The starting design is a nanobody (VHH) that sits against a helical face of tubulin-specific chaperone A from Meloidogyne, reaching it mainly through CDR2 and CDR3. All structures and effects on binding described here come from computational prediction, not from laboratory measurement.

Target sequence: MSEKDLKIKTGVLKRYVQEANSYKTEVQKQSSKINSLKESQEPDEYMIKKAGEVLQESKQMFSLASKNVQKARLELESLLTSYGEEKNDELKTNAQQMIQKALEFENNNAA

Starting nanobody sequence: EVQLVESGGGLVQPGGSLTLSCAASGFTFSDYDMAWYRQAPGKKRELVAGIGIDGLTIYMDSVKGRFTISRDNAKNSVYLQMNSLRAEDTAVYYCAASEDGFMFQPIYWGQGTLVTVSS

Predicted starting complex, target first:
């Protein structure tokens, strides 16, 4: 258990939250695109079906990216338990802050 | 030049096992997320399993509990242990590498190794 491991796992969690948020945005973008296609004066059923397939793929990737966030958060929490309460340094603070951000992501995107 | 070379594919009966290997060269292996994808005939390529730079793993639901991804940074290699194989696992399996934080957006791909599960 080392300061290097704490820094690495904090960085991994941060980047996985960024990746998951990117897929959340893509899901929202594709959902809006489908609504626009359905509301046009002459809806194109082929375009709507194709957009639905893209949306489903984006939702699958968001689910996988969200699972990465959860697993990385749990591993970072476990590492913090081993790191020691007496240490009060920037690496510990950054890890705690990143865990909080990951929990907010997970809570906002539960179910 | 970046290379990912898969091996270990073959013909196996349902319920059987195979171990796929991927040897990497041309980049700093320990800095990359690694993954296995597969493509069945007439279908789009899909993620099978991924493993992060720190060893964190993720699996598609259809293979969870049957497949195990692992990596050995000393050998610049990633592995896929496939157990309890089914006909629907028949596909070309690809090794893929991604920058950390982009696990699902690979930038390097191998040539693939064919796995056929036949009754």
């Amino acid at each position: 258990m080392s300061e290097k491991d704490l820094k690495i796992k904090t960085g991994v969690l941060k980047r996985y939250v960024q990746e998951a948020n990117s897929y959340k945005t893509e899901v929202q973008k594709q959902s809006s695109k489908i609504n626009s296609l359905k509301e046009s004066q002459e809806p194109d059923e082929y375009m709507i079906k194709k957009a639905g397939e893209v949306l489903q793929e984006s939702k699958q990737m968001f689910s996988l990216a969200s699972k990465n966030v959860q697993k990385a958060r749990l591993e970072l929490e476990s590492l913090l338990t081993s790191y020691g309460e007496e240490k009060n340094d920037e690496l510990k603070t950054n890890a705690q802050q990143m865990i909080q951000k990951a929990l907010e992501f997970e809570n906002n995107n539960a179910a | 030049e970046v290379q990912l070379v898969e091996s270990g594919g073959g013909l196996v009966q349902p319920g059987g096992s195979l171990t796929l290997s991927c040897a990497a060269s041309g980049f700093t292996f320990s800095d990359y997320d690694m993954a296995w994808y597969r493509q069945a005939p007439g279908k789009k390529r899909e993620l099978v399993a991924g493993i992060g730079i720190d060893g964190l793993t993720i699996y598609m639901d259809s293979v969870k509990g049957r497949f195990t991804i692992s990596r050995d940074n000393a050998k610049n290699s990633v592995y896929l242990q496939m157990n309890s194989l089914r006909a629907e696992d028949t596909a070309v399996y690809y090794c893929a590498a991604s920058e950390d934080g982009f696990m699902f957006q690979p930038i390097y791909w191998g040539q693939g190794t064919l796995v056929t599960v036949s009754s």

Residues are numbered sequentially along each chain, not by an antibody scheme. In CDR3, Phe104 lies among target Glu19, Tyr23, Met61, Leu64 and Ala65, the backbones of Met103 and Phe104 hydrogen-bond to target Glu19, and Asp100 forms a salt bridge with target Arg15. Asp33 of CDR1 hydrogen-bonds to target Tyr16. CDR2 rests on target Val12, Leu64, Lys67, Lys71 and Ala72, and its Asp54 pairs with target Lys9 while lying near the like charge of target Glu75. From the framework, Lys44 and Asp61 form salt bridges with target Glu57 and Lys67, respectively. Each trial mutates the best design so far, called the parent, and is compared with it.

In trial 1, the CDR3 mutation Phe102Leu is expected to reduce affinity. The phenylalanine only grazes target Glu19, yet with the smaller leucine the nanobody has no reliably predicted pose. So light a contact does not explain the loss. The starting design remains the parent.

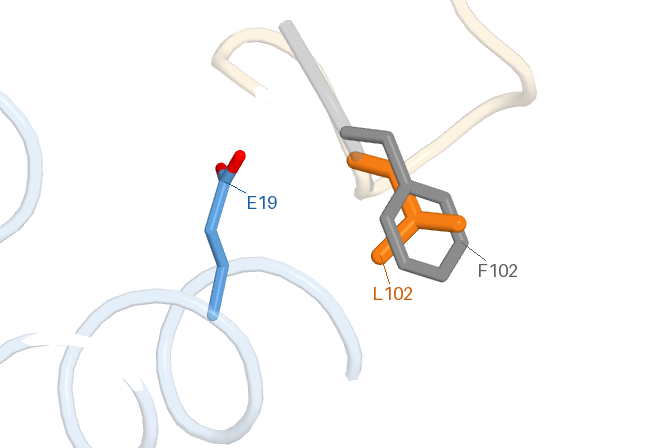
Phe102Leu beside target Glu19, with the old side chain in gray, the new one in orange and the target in blue. These views use one predicted model apiece and draw its polar contacts as dashes; the text follows the consensus of the predictions, so the two can differ.

Trial 2, Met103Phe, ranks lower than the parent. Met103 of CDR3 bonds to target Glu19 through its backbone, which phenylalanine could in principle also do, but the variant cannot be placed with confidence. A rigid ring may fit poorly where the flexible methionine lies.

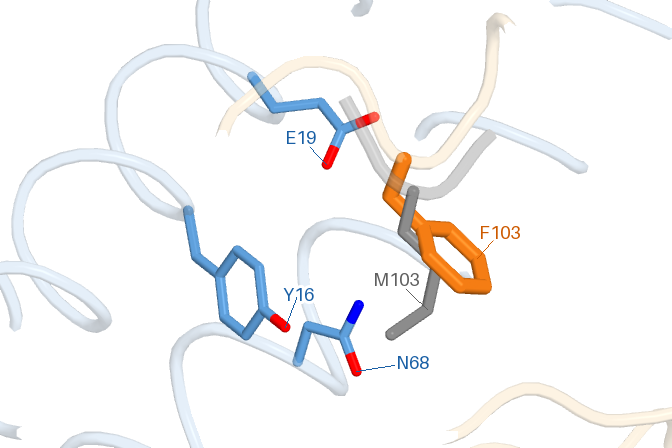
Met103Phe overlaid on the parent's pose, with target Tyr16, Glu19 and Asn68.

With Phe104Tyr in trial 3, predicted binding is weaker. The parent's ring occupies a largely nonpolar patch that includes target Tyr23, Met61, Leu64 and Ala65, whereas the variant's position is uncertain. Tyrosine adds only a hydroxyl, which may lack either room or a hydrogen-bonding partner there.

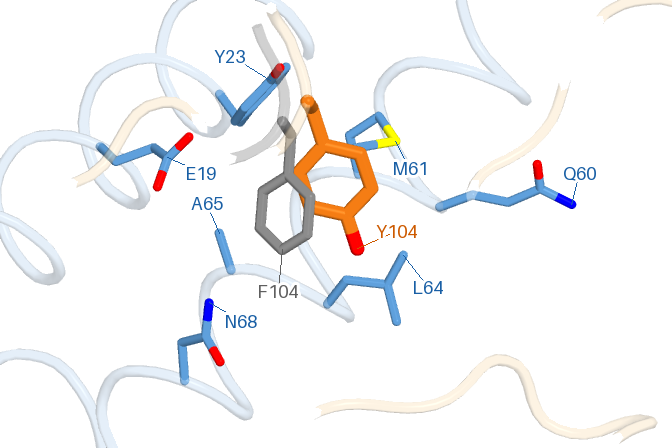
Phe104Tyr overlaid on the parent's pose, among target Glu19, Tyr23, Met61, Leu64 and Ala65.

Trial 4 places Gly52Ile in CDR2 and is computed to be unfavorable. The glycine lies just within reach of target Tyr16, and no dependable complex emerges with isoleucine. A branched side chain, added where there was none, probably crowds the tyrosine or distorts the loop.

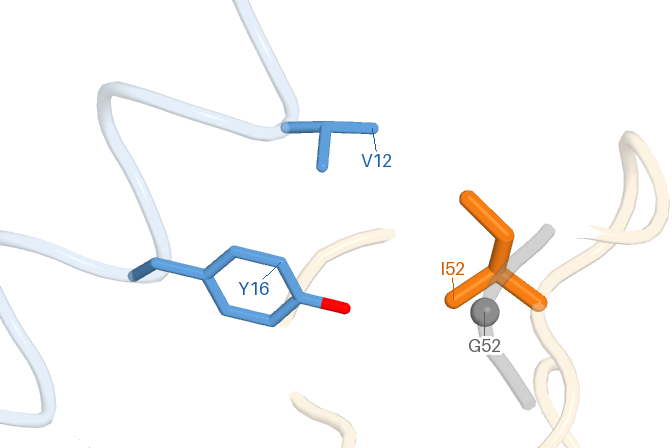
Gly52Ile with target Val12 and Tyr16.

Phe104Val, in trial 5, is predicted to diminish binding. The parent's contacts run from target Glu19 and Tyr23 across to Met61, Leu64 and Ala65, while the variant has no well-defined pose. Valine is nonpolar but presumably too short to span this patch. Together with the tyrosine result, this suggests that shape matters as well as hydrophobicity.

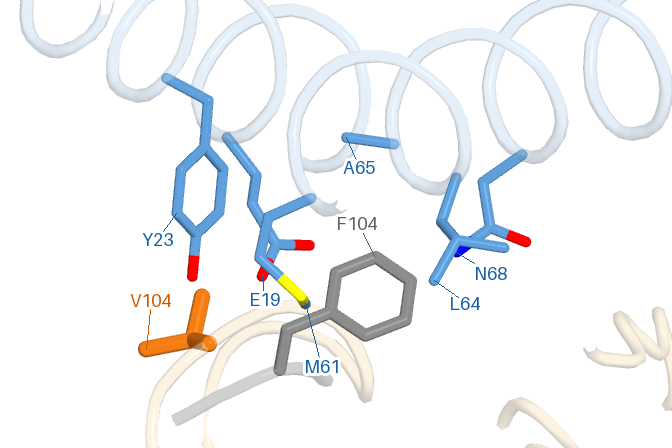
Phe104Val superimposed on the parent's pose, with target Glu19, Tyr23, Met61, Leu64 and Ala65.

In trial 6, Gly101Asn ranks lower. This CDR3 glycine skims target Arg15, Tyr16 and Glu19, and the asparagine variant is not reliably docked. The loop may pass too close to the helix to admit a side chain, or may need a backbone conformation that glycine adopts most easily.

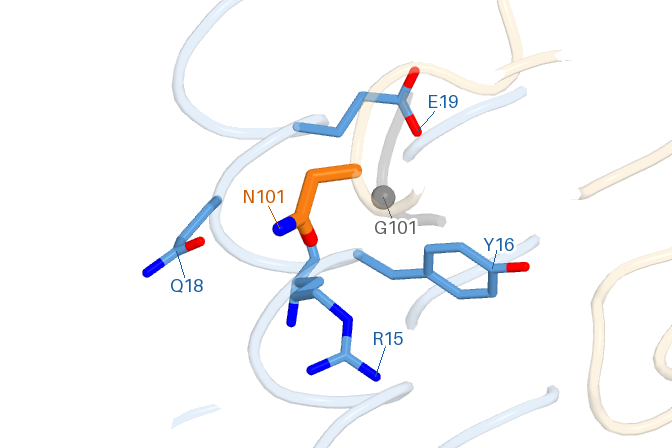
Gly101Asn overlaid on the parent's pose, with target Arg15, Tyr16, Gln18 and Glu19.

Trial 7, Asp100Ala in CDR3, is expected to enhance affinity greatly. The aspartate lies against target Arg15 and forms a salt bridge with it, whereas alanine hydrogen-bonds to that arginine through the backbone. Nanobody Phe102 now also rests on the arginine. Elsewhere, nanobody Asp54 loses its contact with target Val12, and framework Lys64 comes near the like charge of target Lys67. A small neutral residue plausibly lets CDR3 settle around the arginine in a way that outweighs the lost charge pair. This variant becomes the parent.

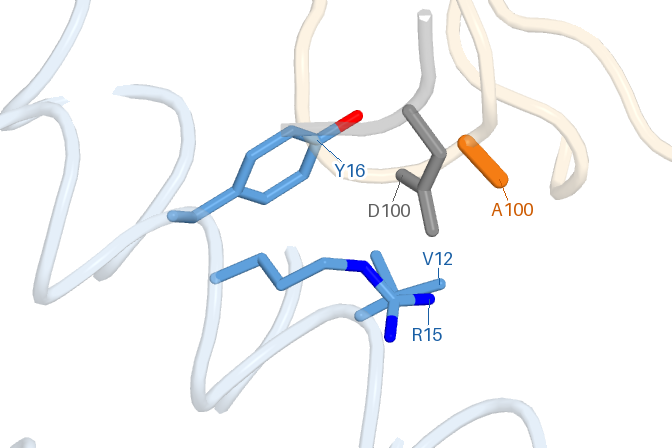
Asp100Ala with target Val12, Arg15 and Tyr16.

Tyr59Phe in trial 8 leaves predicted binding essentially unchanged. With or without its hydroxyl, this CDR2 ring makes only marginal contact with target Leu64, so the hydroxyl appears to add little. The mutation is not carried forward.

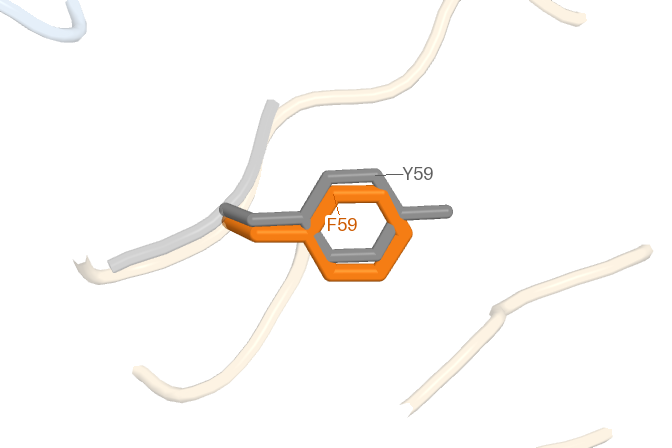
Tyr59Phe, with no target residue near enough to be drawn.

In trial 9, Met103His is computed to be highly unfavorable. In the current parent the methionine lies against target Asn68, but with histidine no trustworthy pose is found. Like phenylalanine, histidine replaces a pliable chain with a ring, which points to shape as a likelier problem than polarity alone.

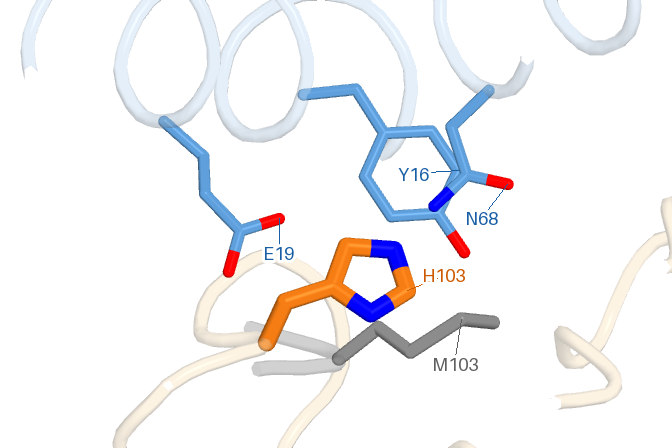
Met103His superimposed on the parent's pose, with target Tyr16, Glu19 and Asn68.

Trial 10 introduces Asp33Asn in CDR1, and predicted binding is much weaker. The aspartate hydrogen-bonds to target Tyr16, while the variant lacks a reliable placement. Since asparagine is nearly the same size, the likely cause is loss of the charged carboxylate, a strong acceptor for a tyrosine hydroxyl.

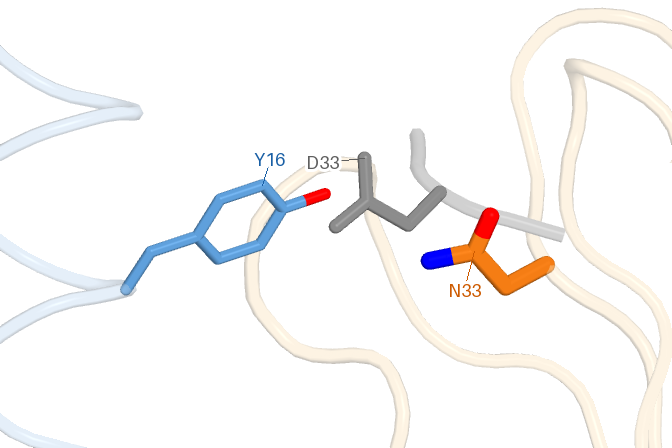
Asp33Asn beside target Tyr16.

Phe102Asp, in trial 11, ranks far lower. The parent's phenylalanine rests on target Arg15, and although aspartate could in principle pair with that residue, the predicted complex becomes uncertain. The position seems to need nonpolar surface against the arginine more than an opposite charge.

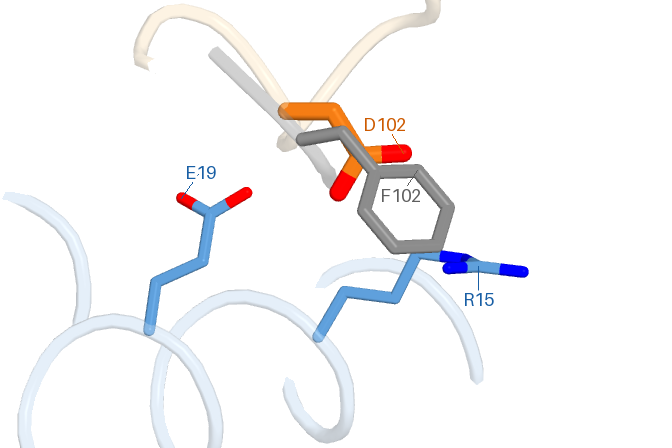
Phe102Asp with target Arg15 and Glu19.

In trial 12, Phe102Ile is predicted to boost binding. Isoleucine keeps the contact with target Arg15, and neighboring nanobody Gly101 gains a hydrogen bond between its own backbone and that of target Tyr16. A nonpolar side chain that branches close to the main chain may help seat the loop. Leucine ranks lower in trial 1, but that parent still has Asp100, so the two results cannot separate side-chain shape from context. The new parent carries both Asp100Ala and Phe102Ile.

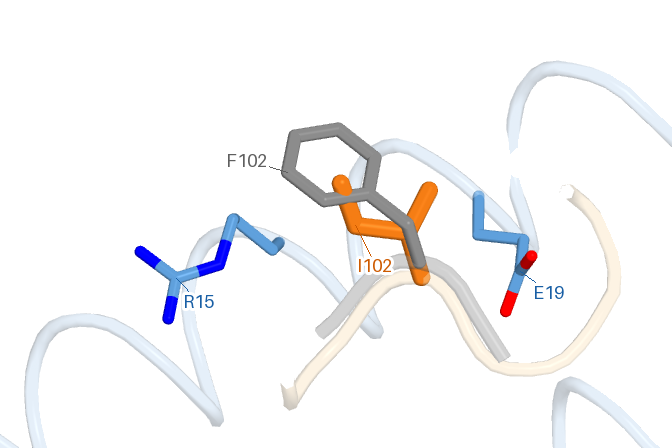
Phe102Ile with target Arg15 and Glu19.

Trial 13, Tyr59Asn, ranks about level with the parent and is not kept. Asparagine, like tyrosine, only brushes target Leu64. That even the ring can go with little predicted effect suggests a peripheral role for this position.

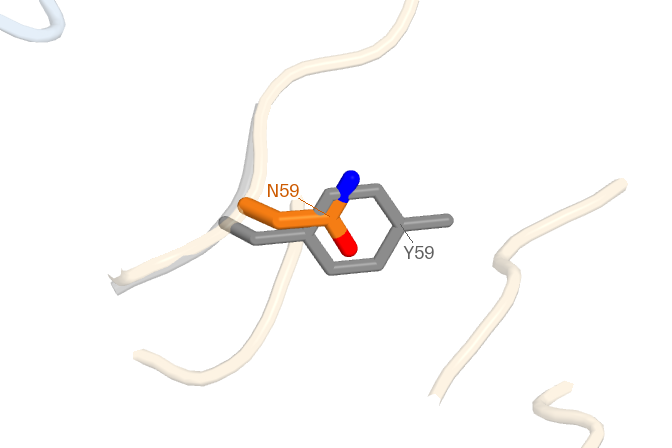
Tyr59Asn, with no target residue close enough to appear.

Gly101Ala in trial 14 is expected to reduce affinity sharply. The parent's glycine makes the backbone hydrogen bond to target Tyr16, and adding just a methyl group leaves the pose unresolved. As with asparagine, either crowding against the helix or strain in the loop could be responsible.

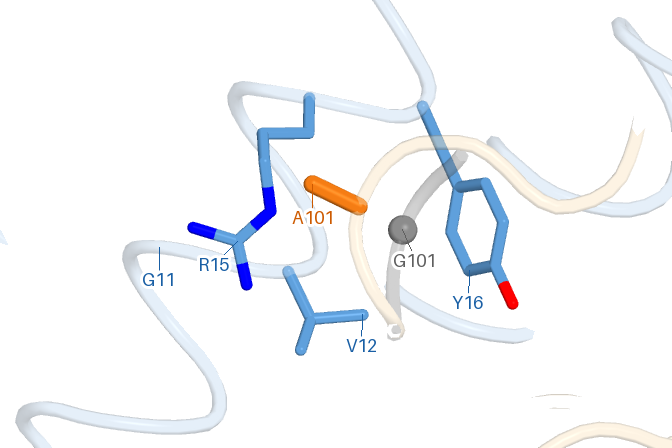
Gly101Ala overlaid on the parent's pose, with target Gly11, Val12, Arg15 and Tyr16.

With Asp33Val in trial 15, predicted binding is far weaker. The valine side chain cannot replace the aspartate's hydrogen bond to target Tyr16, and no convincing complex is obtained. Both a polar and a nonpolar replacement thus rank far lower, which supports a specific role for the carboxylate.

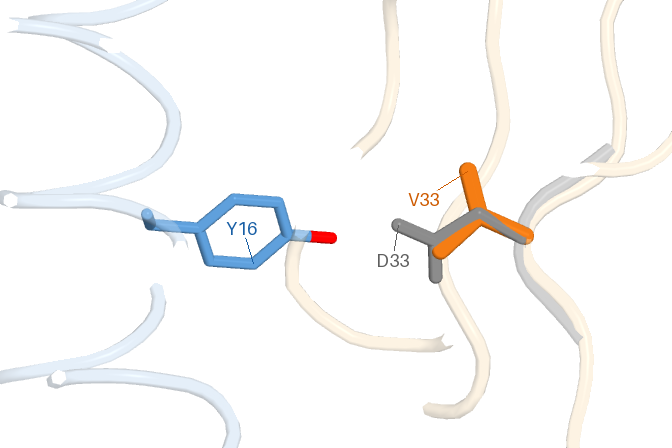
Asp33Val superimposed on the parent's pose, beside target Tyr16.

Trial 16 repeats Met103Phe on the current parent, where it is computed to be strongly unfavorable. Here the methionine both lies against target Asn68 and bonds through its backbone to target Glu19, while the variant again cannot be positioned reliably. The changes at nanobody positions 100 and 102 apparently make no room for a ring.

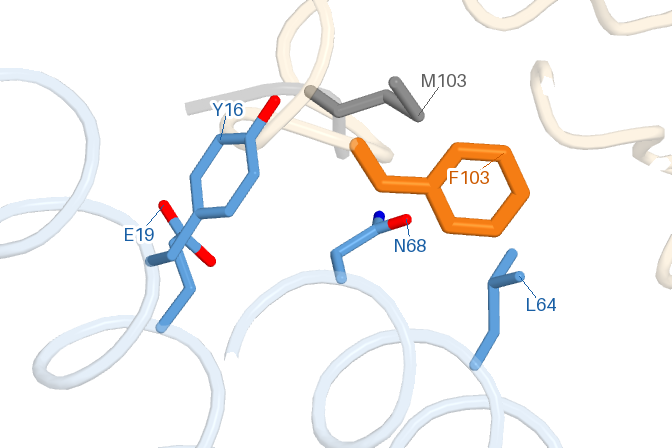
Met103Phe overlaid on the parent's pose, with target Tyr16, Glu19, Leu64 and Asn68.

In trial 17, Phe104Ile is predicted to diminish binding greatly. The parent retains the backbone bond to target Glu19 and the ring's fit among target Tyr23, Met61, Leu64 and Ala65, but the variant has no dependable pose. Isoleucine, like valine, probably lacks the reach and flat face needed to fill this site, and the parent is retained.

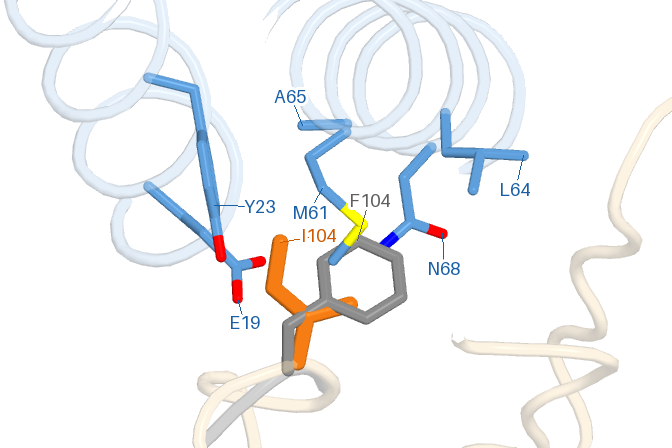
Phe104Ile superimposed on the parent's pose, among target Glu19, Tyr23, Met61, Leu64 and Ala65.

The best design overall is that of trial 12, which carries Asp100Ala and Phe102Ile. It ranks far higher than the starting design, and its interface is predicted with confidence.

Final nanobody sequence: EVQLVESGGGLVQPGGSLTLSCAASGFTFSDYDMAWYRQAPGKKRELVAGIGIDGLTIYMDSVKGRFTISRDNAKNSVYLQMNSLRAEDTAVYYCAASEAGIMFQPIYWGQGTLVTVSS

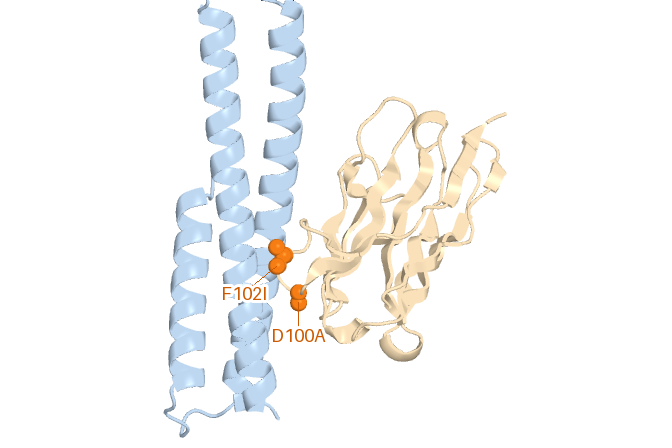
The whole final complex, with the target in pale blue, the nanobody in pale orange and the side chains of Ala100 and Ile102 as orange spheres.

Against this target, the predictions favor a CDR3 whose backbone lies close along the helix bearing Arg15, Tyr16 and Glu19 and hydrogen-bonds to those residues. In the nanobody, that means a small neutral alanine at position 100, glycine at 101, nonpolar isoleucine at 102 against target Arg15, and flexible methionine at 103 against target Asn68. Position 104 is best served by phenylalanine, spanning the patch formed by target Glu19, Tyr23, Met61, Leu64 and Ala65, and position 33 by aspartate, facing target Tyr16. Glycine is preferred to isoleucine at 52, whereas 59 tolerates both replacements tried.

The rest of the modelled interface is not probed by mutation. It includes salt bridges from nanobody Lys44 and Asp54 to target Glu57 and Lys9, respectively, contacts from nanobody Leu56 and Thr57 to target Lys71, and nonpolar contacts from nanobody Leu47, Ile58 and Met60 around target Gln60, Met61 and Leu64.

The predictions disfavor side chains at nanobody position 101, rings at 103, a hydroxylated ring or a branched aliphatic residue at 104, and loss of the carboxylate at 33. They also disfavor aspartate at 100 or 102: target Arg15 appears better met by a backbone hydrogen bond and a nonpolar neighbor than by an opposite charge.